Client: The target is a DUF721 domain-containing protein from Legionellales, possibly a single domain of it: MDLMQTTYNKKTRATKLDPTPINQLINQGSLRTLLEKANDIHLLNQILITYLPDALKTFYQVANLRDGVLIIHTGTATHATLLRYHIPQLLQTIQKKYAKKSITEIKTCIKL

The starting nanobody, numbered sequentially along its chain, is: EVQLVESGGGLVQAGGSLRLSCVASGITDDDYPMAWYRQPPGNERDWVATIIDENTFYADSVKGRFTVSRDNAKNTLYLQMNSLEPEDTATYYCWDIYNDIWGQGTLVTVSS

Where does it sit?

Consultant: Its framework and CDR2 lie against a helical stretch of the target that includes Asn39, Leu43, Gln46 and Tyr51. CDR1 and CDR3 meet target Lys96 to Lys100, where a helix ends in a loop. Structures and outcomes alike come from computer prediction, with nothing measured in an assay.

Client: The first step is p.Asp31Ile. In CDR1, Asp31 makes a backbone hydrogen bond to target Lys97. What happens?

Consultant: Predicted affinity decreases, and the nanobody cannot be placed reliably. Isoleucine has the same backbone atoms, so the likely loss is an acidic side chain suited to this lysine-rich patch.

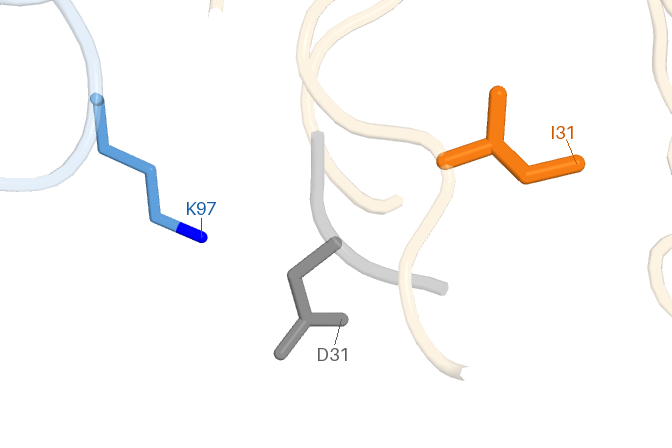
Binder p.Asp31Ile overlaid on the earlier pose near target Lys97, with the old side chain gray, the new one orange and target residues blue. In every panel, a dashed line is a polar contact in that particular model; the text goes by what most predictions agree on, which may be fewer bonds.

Client: What about p.Ile97Leu in CDR3, where Ile97 rests against target Leu43 and Tyr98?

Consultant: Predicted affinity is essentially unchanged, so the start remains the running best. Leucine touches the same residues, while the pose moves and binder Asn55 gains a hydrogen bond to target Thr50. Either hydrophobic shape seems to serve here.

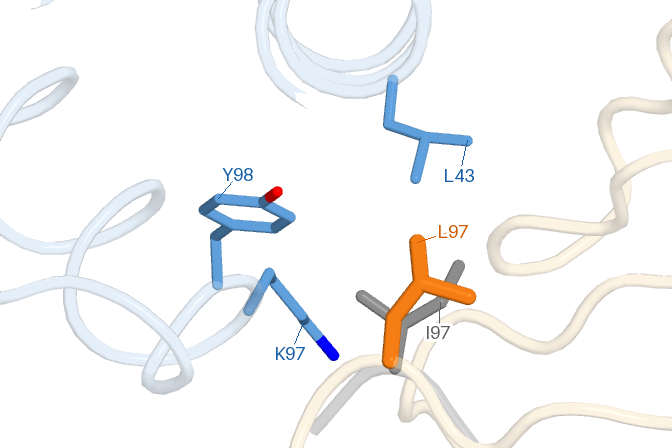
Binder p.Ile97Leu beside target Leu43, Lys97 and Tyr98.

Client: And p.Tyr98Ser? The binder's Tyr98 lies against target Lys96, Lys97 and Ala99.

Consultant: Predicted affinity increases, making this the running best. Serine touches target Lys97 and hydrogen-bonds to its backbone, and the shifted pose lets binder Asn55 bond to target Thr50. A small polar residue probably nestles closer to the helix end than a bulky ring.

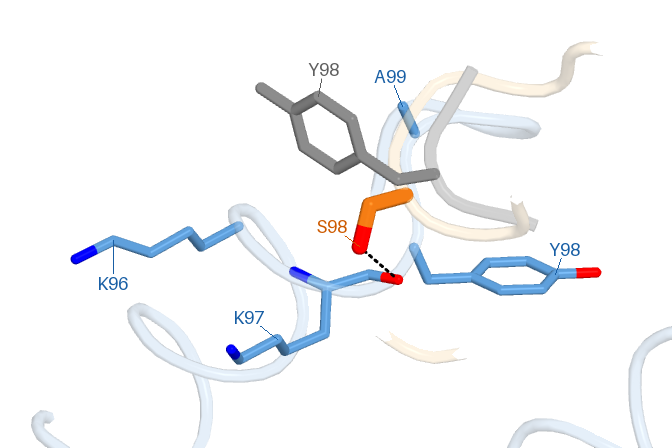
Binder p.Tyr98Ser with target Lys96 through Ala99.

Client: Asp100 in CDR3 contacts target Lys100. How does p.Asp100Met fare?

Consultant: There is a large decrease in predicted affinity, with no dependable pose. Methionine removes a negative charge beside the target's lysines, which may explain it, although no salt bridge is modelled there.

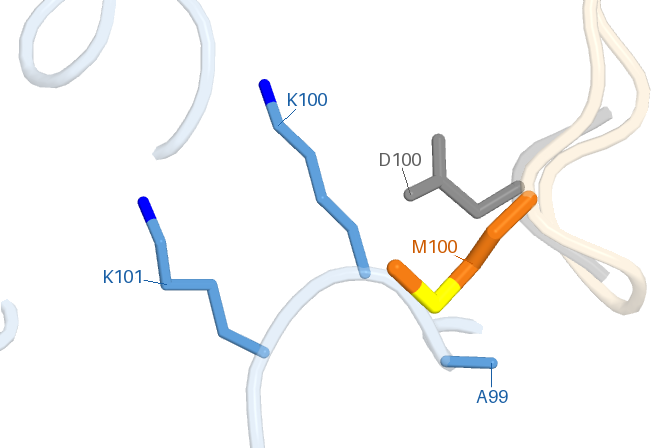
Binder p.Asp100Met overlaid on the earlier pose near target Ala99, Lys100 and Lys101.

Client: Next is p.Ser98Thr. Ser98 touches target Lys97 and bonds to its backbone.

Consultant: Predicted affinity increases, and Thr98 enters the running best. Both interactions persist, so the contacts do not explain the gain. The added methyl may fill space or steady the loop.

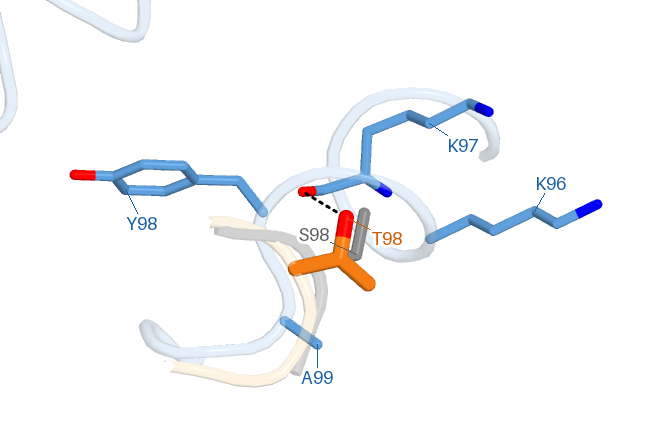
Binder p.Ser98Thr with target Lys96 through Ala99.

Client: What of p.Thr50Ile/p.Thr98Asn? Binder Thr50 in CDR2 touches and hydrogen-bonds to target Gln46, and Thr98 does likewise with target Lys97, bonding to its backbone.

Consultant: The pair sharply decreases predicted affinity and leaves the placement uncertain. Isoleucine's side chain cannot hydrogen-bond, and asparagine may fit the helix end poorly, but their effects cannot be separated.

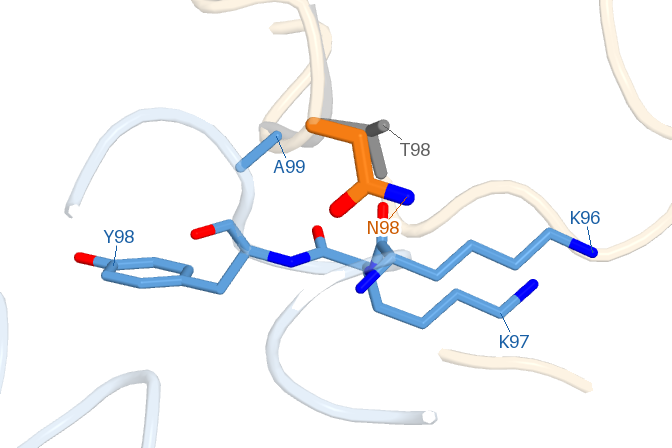
Binder p.Thr98Asn overlaid on the earlier pose near target Lys96 through Ala99.

Client: Consider p.Ile52Pro/p.Ile97Leu. Ile52 in CDR2 sits among target Gln46, Ile47, Thr50 and Tyr51, while Ile97 currently touches target Tyr98.

Consultant: Predicted affinity decreases steeply, and no trustworthy pose emerges. Leucine at 97 is tolerated in the earlier step, so proline is the suspect, though this pair alone cannot establish that.

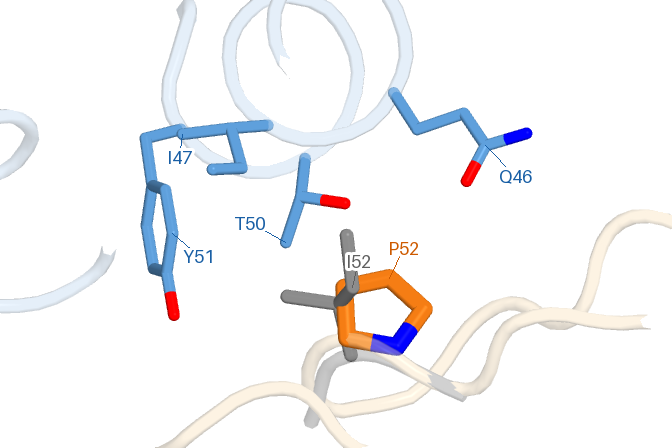
Binder p.Ile52Pro overlaid on the earlier pose near target Gln46, Ile47, Thr50 and Tyr51.

Client: And p.Ile52Pro by itself, replacing the isoleucine in that same cluster?

Consultant: Again predicted affinity decreases greatly, without a reliable pose, so proline suffices for the loss. It probably fills less of this partly hydrophobic surface and may distort the CDR2 backbone.

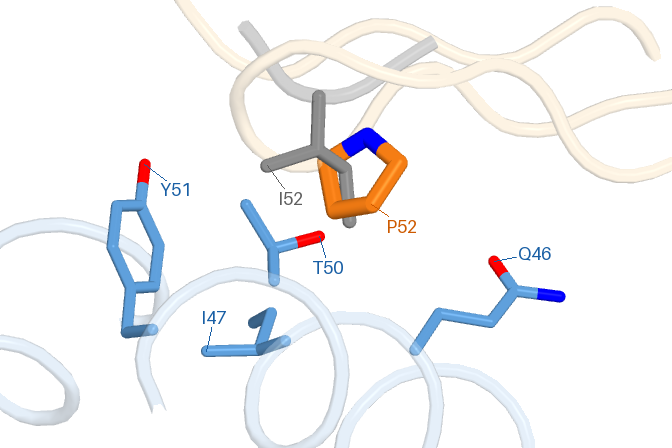
The single binder mutation p.Ile52Pro overlaid on the earlier pose near target Gln46, Ile47, Thr50 and Tyr51.

Client: How about p.Ile52Thr/p.Asn55Gln? Ile52 occupies that cluster, and Asn55, also in CDR2, hydrogen-bonds to target Thr50.

Consultant: A large decrease in predicted affinity follows, and the docking is unresolved. Threonine offers less hydrophobic surface, while the longer glutamine may overshoot its partner. Either or both could be responsible.

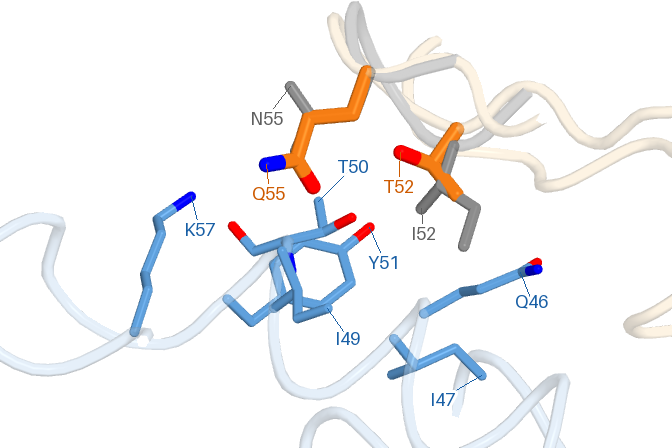
Binder p.Ile52Thr/p.Asn55Gln overlaid on the earlier pose near target Gln46, Ile47, Ile49, Thr50, Tyr51 and Lys57.

Client: Then p.Pro33Thr/p.Thr98Ser. Pro33 in CDR1 leans on target Lys97, which Thr98 also touches and hydrogen-bonds to.

Consultant: Predicted affinity increases, and both mutations carry forward. Thr33 only grazes target Lys97, and Ser98 keeps the contact without the bond. In the shifted pose, binder Ile97 and target Ala99 form a hydrogen bond between their backbones.

With Pro33 present, serine trails threonine at 98, so the gain points to Thr33, at least alongside Ser98. Replacing the rigid proline may let the loops settle differently.

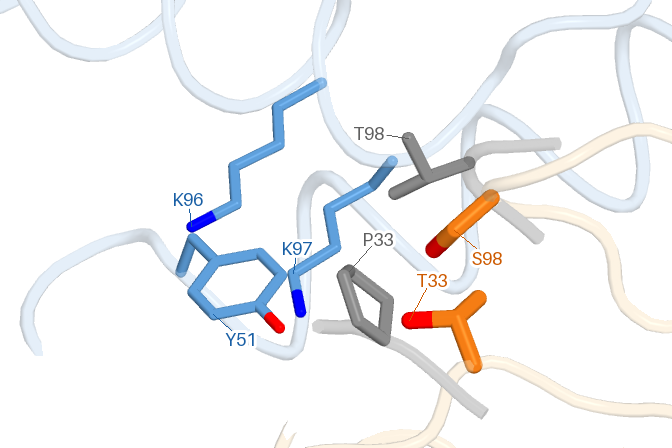
Binder p.Pro33Thr/p.Thr98Ser with target Tyr51, Lys96 and Lys97.

Client: What does p.Thr33Gly/p.Asn55Asp do? Thr33 just brushes target Lys97, and Asn55 bonds to target Thr50.

Consultant: It decreases predicted affinity by a wide margin, leaving no credible pose. Glycine may loosen CDR1, and aspartate exchanges an amide that can donate hydrogen bonds for a negative charge. Neither can be singled out.

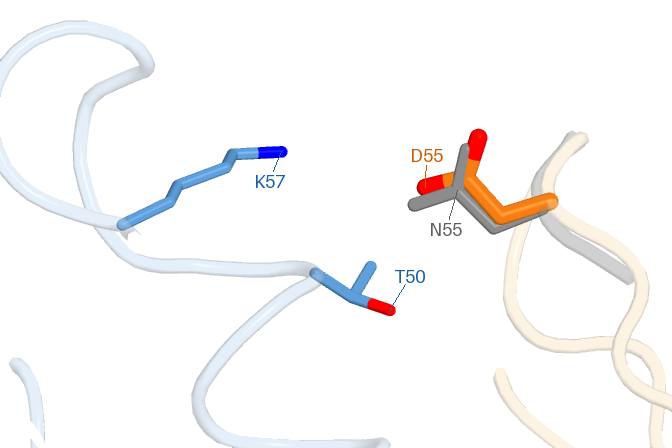
Binder p.Asn55Asp overlaid on the earlier pose near target Thr50 and Lys57.

Client: Phe57 in CDR2 lies against target Gln46. What comes of p.Phe57Met?

Consultant: Predicted affinity decreases heavily. Methionine still reaches target Gln46, but the nanobody shifts. Binder Ile52 and Asn55 lose target Thr50, and binder Tyr37 loses a hydrogen bond to target Asn39.

New contacts, from binder Asp31, Trp47 and Ile52 to target Lys96, Gln46 and Lys97 respectively, do not compensate. The rigid ring probably helps hold CDR2 in position.

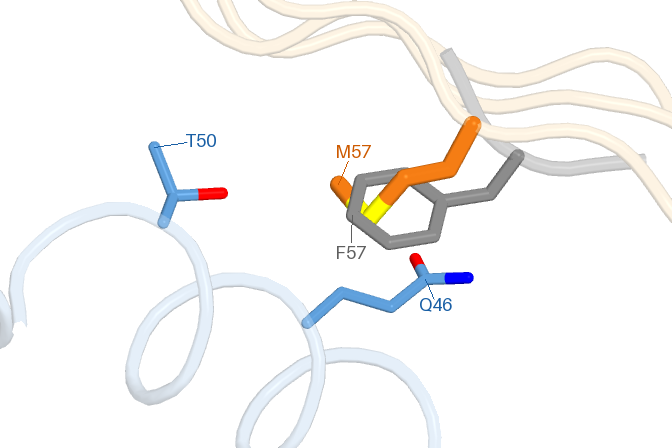
Binder p.Phe57Met with target Gln46 and Thr50.

Client: And p.Thr50Asn, where the binder's threonine touches and hydrogen-bonds to target Gln46?

Consultant: Predicted affinity holds about level, and the running best keeps threonine. Asparagine preserves the bond but not the packing. As the pose moves, binder Tyr37 leaves target Asn39 and binder Glu44 meets target Arg32. Having a polar partner for target Gln46 may matter more than its exact shape.

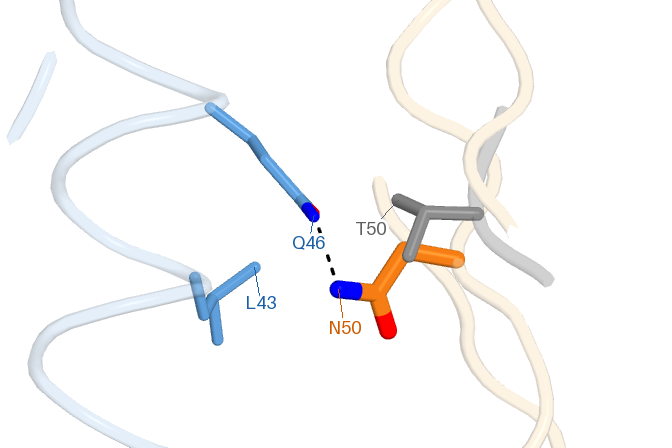
Binder p.Thr50Asn with target Leu43 and Gln46.

Client: Trp95 in CDR3 spans target Leu43 and Lys100. What about p.Trp95Met?

Consultant: That decreases predicted affinity. Methionine loses target Leu43 and scarcely reaches Lys100. The pose shifts, costing binder Thr50 its packing against target Gln46 and binder Asn55 its hydrogen bond. Bridging the target's helix and loop seems to take a broad ring.

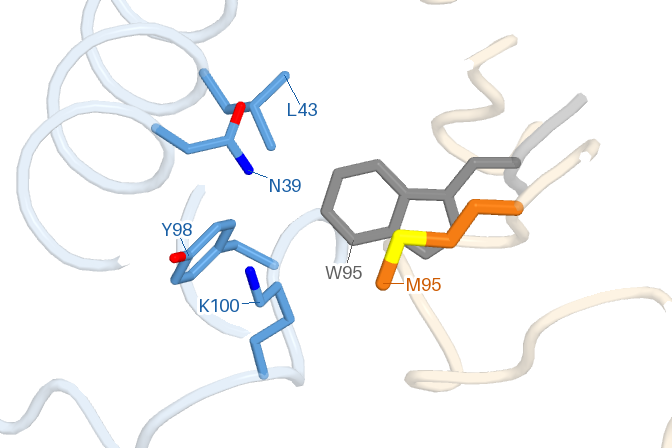
Binder p.Trp95Met with target Asn39, Leu43, Tyr98 and Lys100.

Client: What happens with p.Ser98Lys, given that Ser98 rests on target Lys97?

Consultant: Predicted affinity decreases. Lysine keeps that contact, and in a shifted pose the backbone bond to target Ala99 passes from binder Ile97 to Lys98. A long, positive side chain is probably unwelcome among the target's lysines.

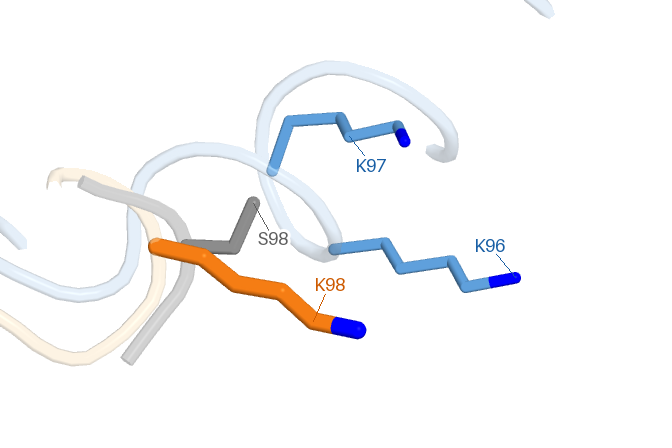
Binder p.Ser98Lys with target Lys96 and Lys97.

Client: And p.Ile97Leu on the present running best? Ile97 now touches target Leu43 and Tyr98, with a backbone bond to Ala99.

Consultant: Here predicted affinity increases, and leucine is kept. It retains all those interactions, and binder Trp47 gains contact with target Gln46. The same mutation is neutral in the starting design, so leucine's shape may pay off only in the pose that accompanies Thr33 and Ser98.

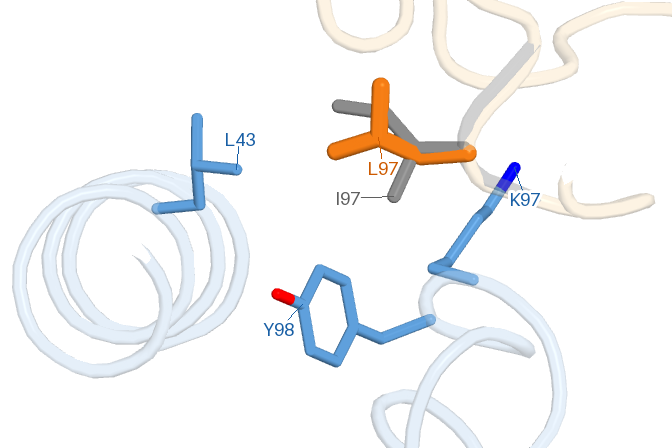
Binder p.Ile97Leu in this background, with target Leu43, Lys97 and Tyr98.

Client: Which design is best overall?

Consultant: That one, p.Pro33Thr/p.Ile97Leu/p.Tyr98Ser relative to the start. It has a confidently modelled interface and far higher predicted affinity than the starting nanobody: EVQLVESGGGLVQAGGSLRLSCVASGITDDDYTMAWYRQPPGNERDWVATIIDENTFYADSVKGRFTVSRDNAKNTLYLQMNSLEPEDTATYYCWDLSNDIWGQGTLVTVSS

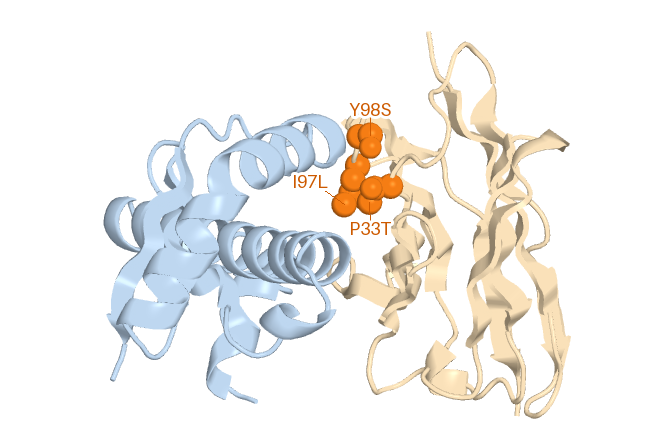
The final complex, with the target pale blue, the binder pale orange and side chains that differ from the start as orange spheres.

Client: What does this target want from a binder?

Consultant: Along the target's helix, the predictions favor hydrophobic Ile52 against Ile47 and Tyr51, with aromatic Phe57 and a hydrogen-bonding threonine or asparagine at binder position 50 meeting Gln46. Binder Asn55 bonds to target Thr50, though it is never changed alone. Binder Tyr37, Trp47 and Asp53 also contribute modelled contacts, the last a salt bridge to target Lys97, but go untested.

Toward the target's loop, they favor the broad ring of Trp95 and hydrophobic Leu97 over target Leu43 and Tyr98. Beside the target's lysines, they favor acidic Asp31 and Asp100, a small hydroxyl-bearing residue at 98 and, alongside Ser98, threonine over proline at 33.

The predictions argue against proline at binder position 52, methionine in place of the rings at 57 or 95, hydrophobic replacements for the aspartates at 31 and 100, and bulk or positive charge at 98.